# Edits to a nanobody against a Parcubacteria Nudix hydrolase domain protein

The target is a Nudix hydrolase domain-containing protein from the Parcubacteria group, and the sequence may cover only one domain.

Target: MKSYTLGFVFNTDLSKVLLMEKQHPDWQRGKYNGIGGKIEEGEESRACIVREIEEESGLSTEEADWIYIGVLKAEEYVVDVYALVYMGARTDAVTTTDERVEWFSTVSLPDKVIPNLRWMVPFALDKITNKEVRHFMAEYP

Starting nanobody: QVQLVESGGGLVQPGRSLRLSCAASGYFSSIRLMAWYRQAPGKQRELVASILDTGKSGYADSVKGRFTISRDNGKNTVYLQMNSLKPEDTAVYYCNVIGNEYWGQGTQVTVSS

Predicted complex (target, then binder):
Amino acid sequence: MKSYTLGFVFNTDLSKVLLMEKQHPDWQRGKYNGIGGKIEEGEESRACIVREIEEESGLSTEEADWIYIGVLKAEEYVVDVYALVYMGARTDAVTTTDERVEWFSTVSLPDKVIPNLRWMVPFALDKITNKEVRHFMAEYP
Amino acid sequence: QVQLVESGGGLVQPGRSLRLSCAASGYFSSIRLMAWYRQAPGKQRELVASILDTGKSGYADSVKGRFTISRDNGKNTVYLQMNSLKPEDTAVYYCNVIGNEYWGQGTQVTVSS
Repeated sequence: MKSYTLGFVFNTDLSKVLLMEKQHPDWQRGKYNGIGGKIEEGEESRACIVREIEEESGLSTEEADWIYIGVLKAEEYVVDVYALVYMGARTDAVTTTDERVEWFSTVSLPDKVIPNLRWMVPFALDKITNKEVRHFMAEYP
Repeated sequence: QVQLVESGGGLVQPGRSLRLSCAASGYFSSIRLMAWYRQAPGKQRELVASILDTGKSGYADSVKGRFTISRDNGKNTVYLQMNSLKPEDTAVYYCNVIGNEYWGQGTQVTVSS
């Protein structure tokens, strides 16, 4: 069982979301996804998203800043999904790897997003704006 | 649905202070993110400051160090403390829940000698 995190970072008025143009793995190449990665041995899920966001975008965040929004479950993997409202400047986010990071309109996502972003991003916005929204669970083969 | 009423505006001299209030009703306790905006004559409405239910806040560059947004969840109220006011701060000030389409009448702030 492989465990991952996935994070969606929004700006202060929720008009923009930070996405990454993927180069790895091959099936994601050239498509946009949130920022995340594999949870390391002995690492807590929230510590993982804090580490991954900093490594891949340069943003410093705290575990308490991340809102858990749901989970993607499959037979061989689990992805914990988080959202964050970044209260600093959007220019604080920078490309640090071969996978470019970029801010996109939350109401006009790029054509080449991983398809489940088209429901996860709106769900994240719903949960950010309303504390009564619970988390989702989505199952994959 | 939330109803918002802004107050506390006025005419003040440069260098003085004002405190704006935004009284909210309805589902305030469910709201994570609130903001103050302003609109000067002939200009588009712009974000001034925003605040999360945790108290973490963000500011437009033009007001950093001079304005402070705060929030009292027990009173369903958001505040904007405006210090060291300048003529360019002259505008109608609005509060809103991020993502809400409806705007109140706002409160006029005029900074002039």

The target site comprises helix residues D65 and D126 to T129, strand residues I67 and V85, and loop residues T12 to L14, M87 and N130 to E132. Numbering is sequential along each chain rather than by an antibody scheme. All structures and binding effects here are computed, and none is measured.

## D53Y

One would expect the D53Y mutant to bind far more weakly than the starting design. In CDR2, D53 packs against target K131 and forms a salt bridge with it. Tyrosine removes the charge and adds bulk, either of which could be responsible, but no reliable pose emerges to show which.

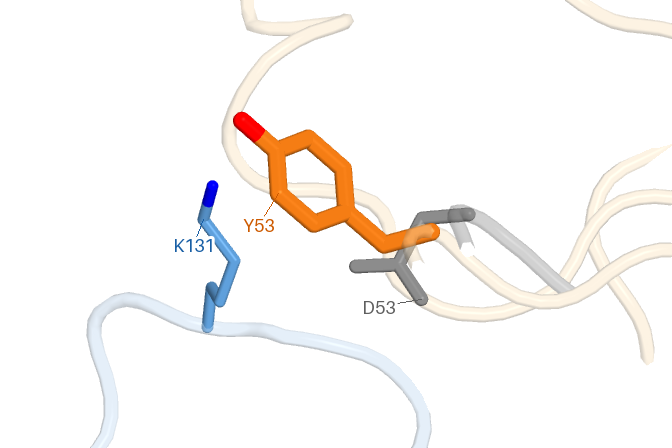
D53Y beside target K131, with the old side chain gray, the new one orange and target residues blue. Each close-up shows one of several predicted models, with close polar atoms joined by dashes; the text goes by what most predictions agree on, which may be fewer bonds.

## K56V

K56V leaves the predicted hold on the target much looser than at the start. CDR2 residue K56 pairs with target D65 and lies against target M87. The mutant's placement is uncertain, but short, neutral valine cannot supply the salt bridge, which probably explains the loss.

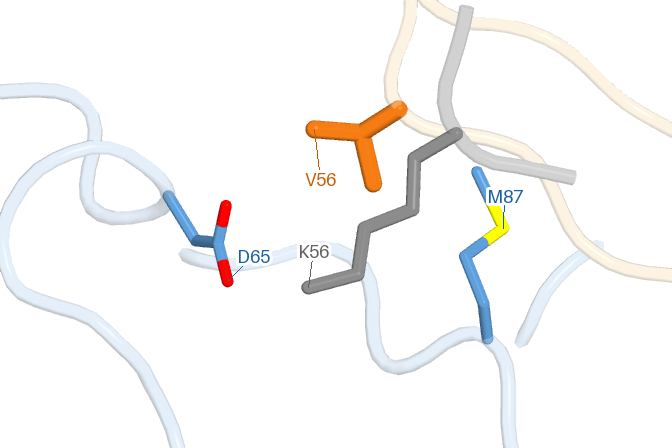
K56V with target D65 and M87.

## L33Y+S57T

The mutant carrying L33Y+S57T falls far short of the starting design in modelled binding. Before the edits, L33 in CDR1 packs against target L14, while S57 in CDR2 only grazes target M87. Both side chains grow, but there is no dependable pose, and neither edit can be singled out.

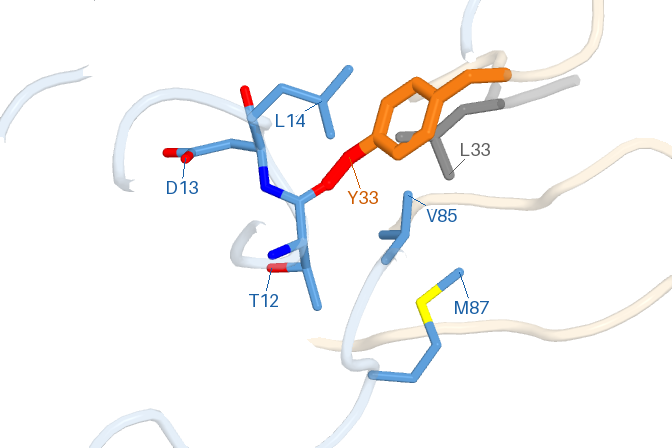
L33Y with target T12, D13, L14, V85 and M87.

## S30P+R32K

With S30P+R32K included, the binder is predicted to trail the starting design by a wide margin. In CDR1, S30 hydrogen-bonds to target E132 and, backbone to backbone, to target K131. R32 lies against target I67, I128 and K131 and hydrogen-bonds to the backbone of target K127. Proline restricts the loop and lacks a backbone NH, while lysine offers fewer hydrogen-bond donors than arginine. Either could matter, and the complex is too uncertain to decide.

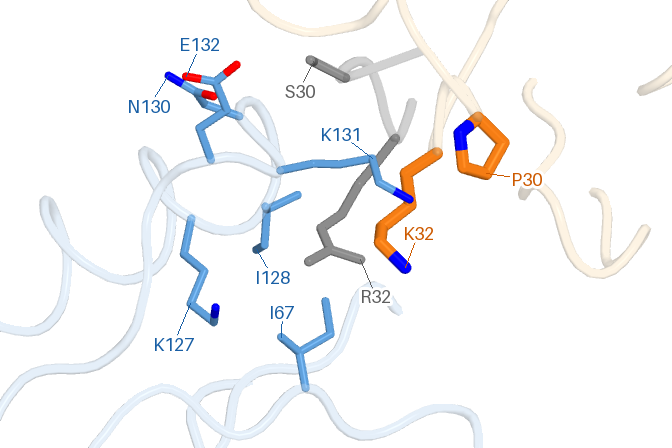
S30P+R32K with target I67, K127, I128, N130, K131 and E132.

## L52F+K56R

Provided L52F+K56R is present, the binder's hold is expected to loosen relative to the start. In CDR2, F52 touches target V85 and M87 as leucine does. R56 keeps the salt bridge to target D65 and adds a hydrogen bond to the target's V85 backbone. Binder S29 gains a backbone hydrogen bond to target K131, but binder L33 loses target L14. The larger side chains may shift the fit.

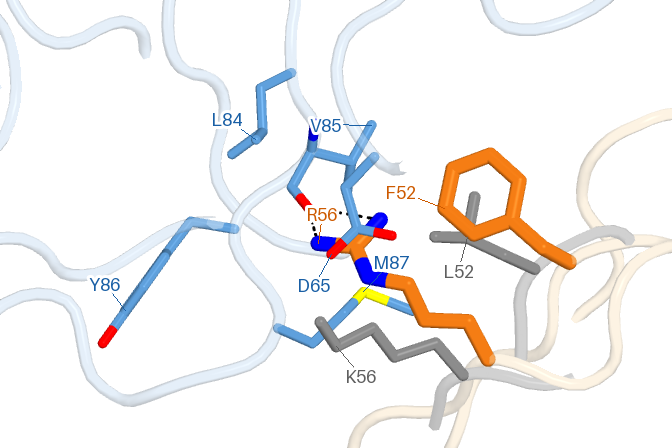
L52F+K56R with target D65, L84, V85, Y86 and M87.

## S50A

One would expect the S50A mutant to bind more tightly than the starting design. Serine and alanine at this CDR2 position both just brush target T12 and M87, but framework residue L47 now packs against target T12. Removing a hydroxyl from the edge of the interface may allow a closer fit. S50A is carried forward.

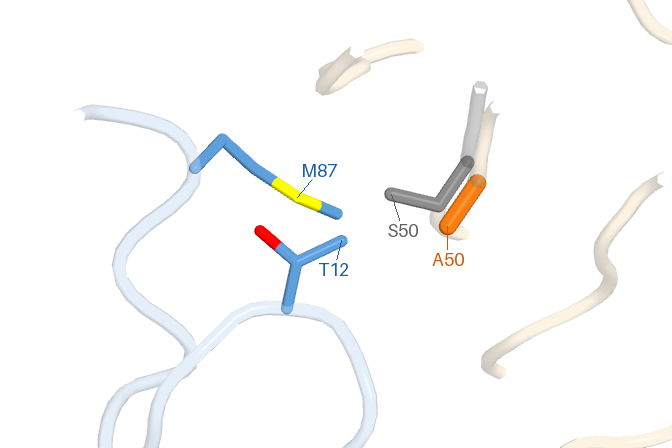
S50A with target T12 and M87.

## L52F

L52F leaves the modelled hold looser than that of the best design so far. The ring meets the same target residues as leucine, V85 and M87, and binder L33 again loses target L14. This suggests that phenylalanine displaces neighbouring packing, and that it contributes to the decline with L52F+K56R.

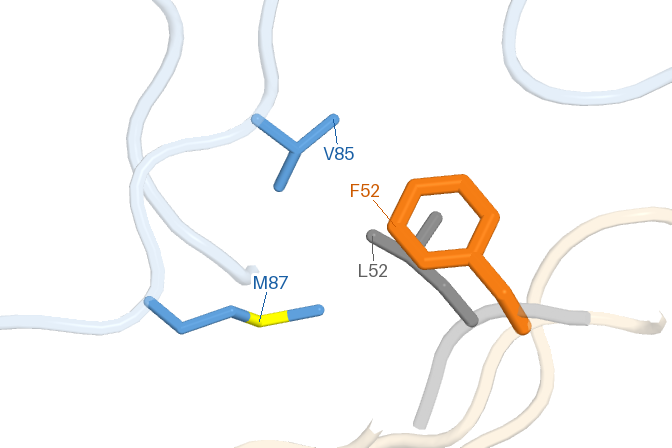
L52F with target V85 and M87.

## S30W+L33Y

The mutant carrying S30W+L33Y outperforms the best design so far in predicted binding. W30 retains serine's backbone bond to target K131 and packing on E132, and extends to N130. Y33 keeps leucine's contact with target L14, reaches T129 and hydrogen-bonds to the T12 backbone.

Nearby, binder Y27 gains a hydrogen bond to target E132, and binder R32 gains packing and a backbone bond with target T129, although binder I98 loses target D13. The aromatic pair appears to seat CDR1 more fully, and both edits are kept. The contrast with L33Y+S57T casts suspicion on S57T, though the backgrounds differ.

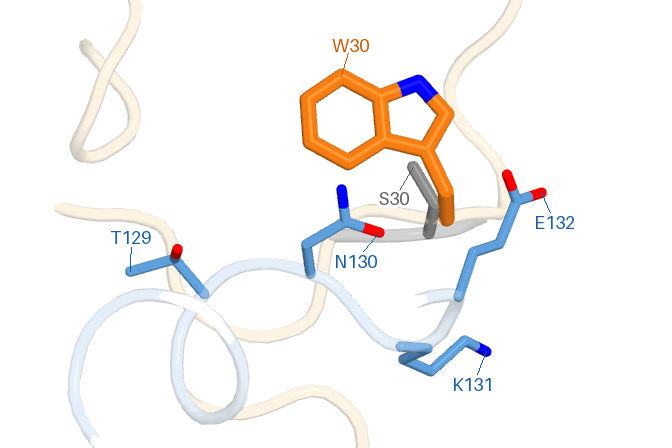
S30W with target T129, N130, K131 and E132.

## N100Y

With N100Y included, the binder is predicted to outbind the best design so far. In CDR3, N100 has no lasting target contact, and tyrosine only skims target D126, T129 and N130. The benefit may be indirect, since binder Y33 trades target T129 for packing on T12, V85 and M87. Meanwhile, binder R32 loses target I67, and binder L52 loses target V85. N100Y is carried forward.

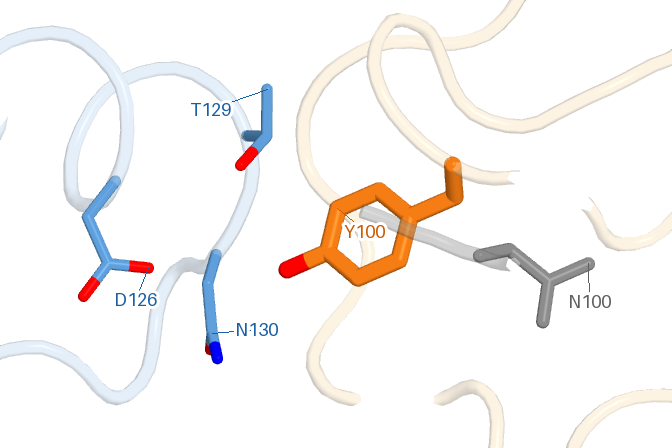
N100Y with target D126, T129 and N130.

## W30S

Provided the reversion W30S is present, the hold is expected to loosen against the best design so far. Serine preserves the backbone bond to target K131 and packing on E132, but gives up N130. Binder Y27 also loses target E132, and binder R32 its bond to the target's I128 backbone. A salt bridge from binder D53 to target K131, absent from the best design so far, returns without compensating. Tryptophan therefore contributes in its own right, probably by bracing the surrounding contacts.

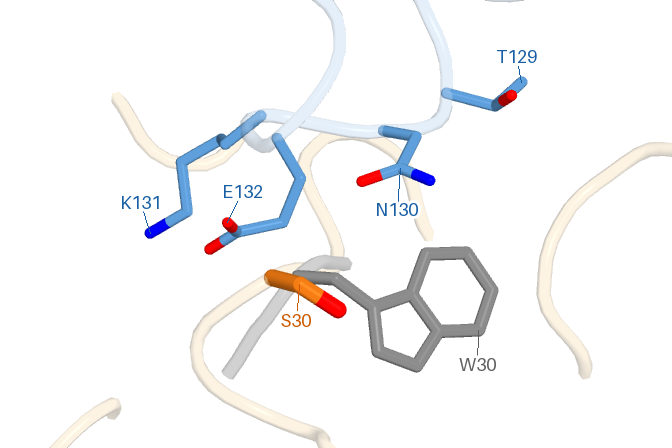
W30S with target T129, N130, K131 and E132.

## R32S

One would expect the R32S mutant to bind far more weakly than the best design so far. Arginine hydrogen-bonds to the target backbone at K127, I128 and T129 and packs against I128, T129 and K131. Serine retains the bonds to I128 and T129, but loses K127 and packs only on K131. Binder Y27 and S29 also lose their bonds to target E132 and K131. Arginine's reach seems to outweigh any repulsion from the positive charge of target K127.

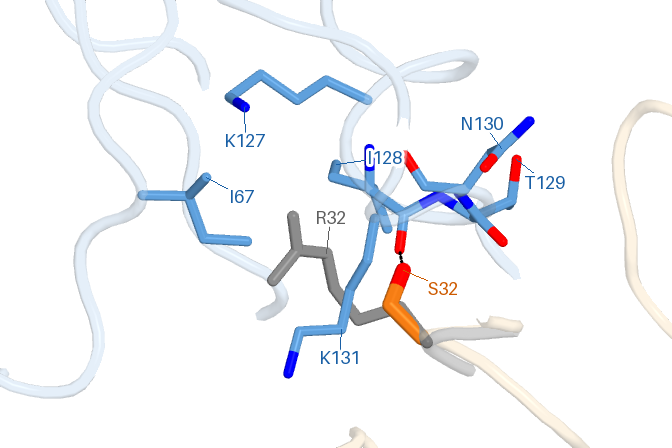
R32S with target I67, K127, I128, T129, N130 and K131.

## G58D

G58D leaves the predicted hold looser than that of the best design so far. Glycine in CDR2 scarcely meets target M87, whereas aspartate packs against target T12 and M87 and hydrogen-bonds to T12. These added contacts do not explain the decline, which may reflect crowding or lost backbone freedom.

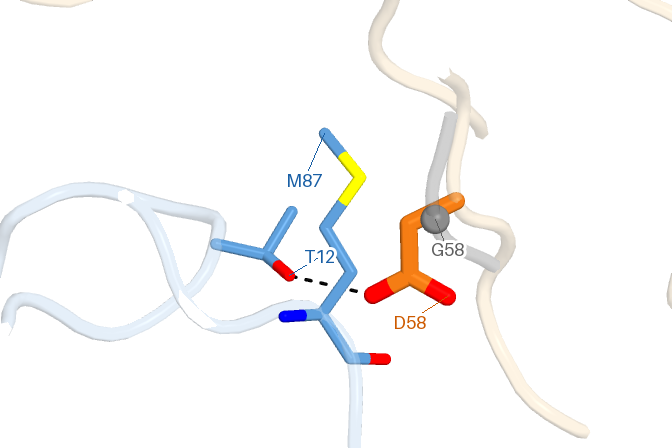
G58D with target T12 and M87.

## G58S

The mutant carrying G58S falls well below the best design so far in modelled binding. Serine packs against target T12, and some contacts appear elsewhere, but binder Y27 and S29 lose their hydrogen bonds to target E132 and K131. Since both neutral and charged replacements fare worse, the position may need glycine's small size or flexibility.

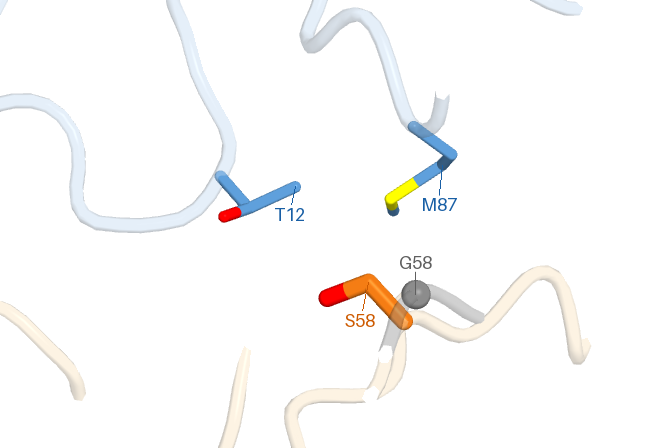
G58S with target T12 and M87.

## R32Q

With R32Q included, the binder is predicted to lag far behind the best design so far. Glutamine keeps the bonds to the target backbone at K127 and I128, and packs on N130 and K131. However, it loses arginine's backbone bond to T129 and packing on I128 and T129, while binder S29 loses target K131. Polar bonding alone appears insufficient without arginine's length and flat guanidinium group.

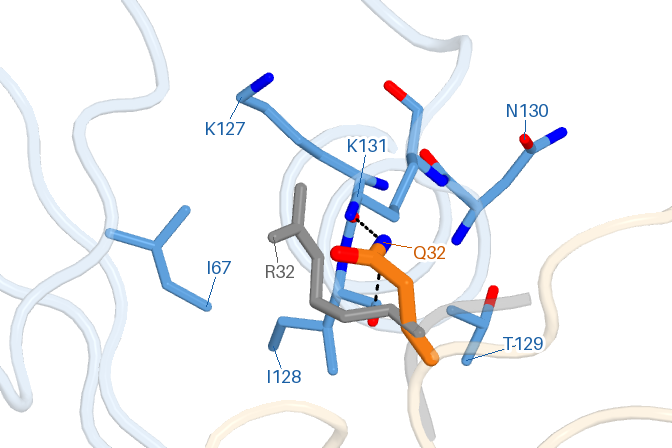
R32Q with target I67, K127, I128, T129, N130 and K131.

## R32M+K56R

Provided R32M+K56R is present, the hold is expected to loosen sharply against the best design so far. Methionine cannot replace arginine's side-chain hydrogen bonds, whereas R56 could still pair with target D65. The other replacements of R32 make R32M the likelier cause, but no trustworthy pose is obtained and the edits are not separated.

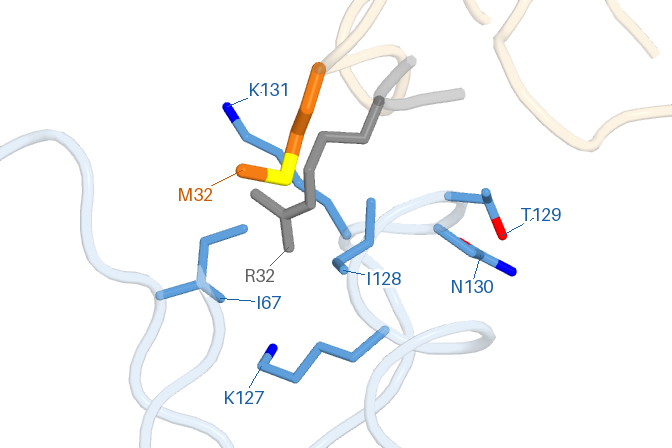
R32M with target I67, K127, I128, T129, N130 and K131.

## The resulting design and what the target favors

The best design overall carries S30W+L33Y+S50A+N100Y. It has a confidently modelled interface and is predicted to bind far better than the start.

Final nanobody: QVQLVESGGGLVQPGRSLRLSCAASGYFSWIRYMAWYRQAPGKQRELVAAILDTGKSGYADSVKGRFTISRDNGKNTVYLQMNSLKPEDTAVYYCNVIGYEYWGQGTQVTVSS

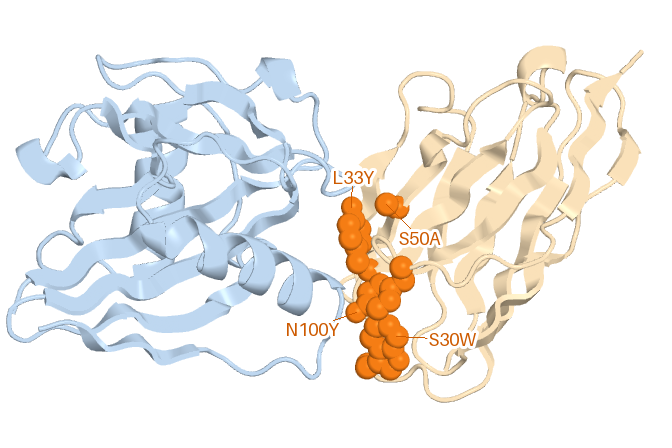
The final complex, with the target pale blue, the binder pale orange and side chains that differ from the start as orange spheres.

The predictions favor a CDR1 that follows the target from K127 to E132, with arginine at binder position 32 and tryptophan at 30, supported by Y27 and S29. Binder Y33 bonds to the target's T12 backbone and covers the nonpolar L14, V85 and M87, although its contribution is never isolated. In CDR3, tyrosine is preferred to asparagine at 100, despite little direct contact.

In CDR2, the predictions favor small residues near target T12 and M87, namely alanine at 50 and glycine at 58, along with leucine at 52 and a long, positive side chain at 56 facing target D65. They argue against replacing R32, putting valine at 56, adding a side chain at 58, or placing phenylalanine at 52 or tyrosine at 53. Restoring the salt bridge between binder D53 and target K131 does not offset a weakened fit along CDR1.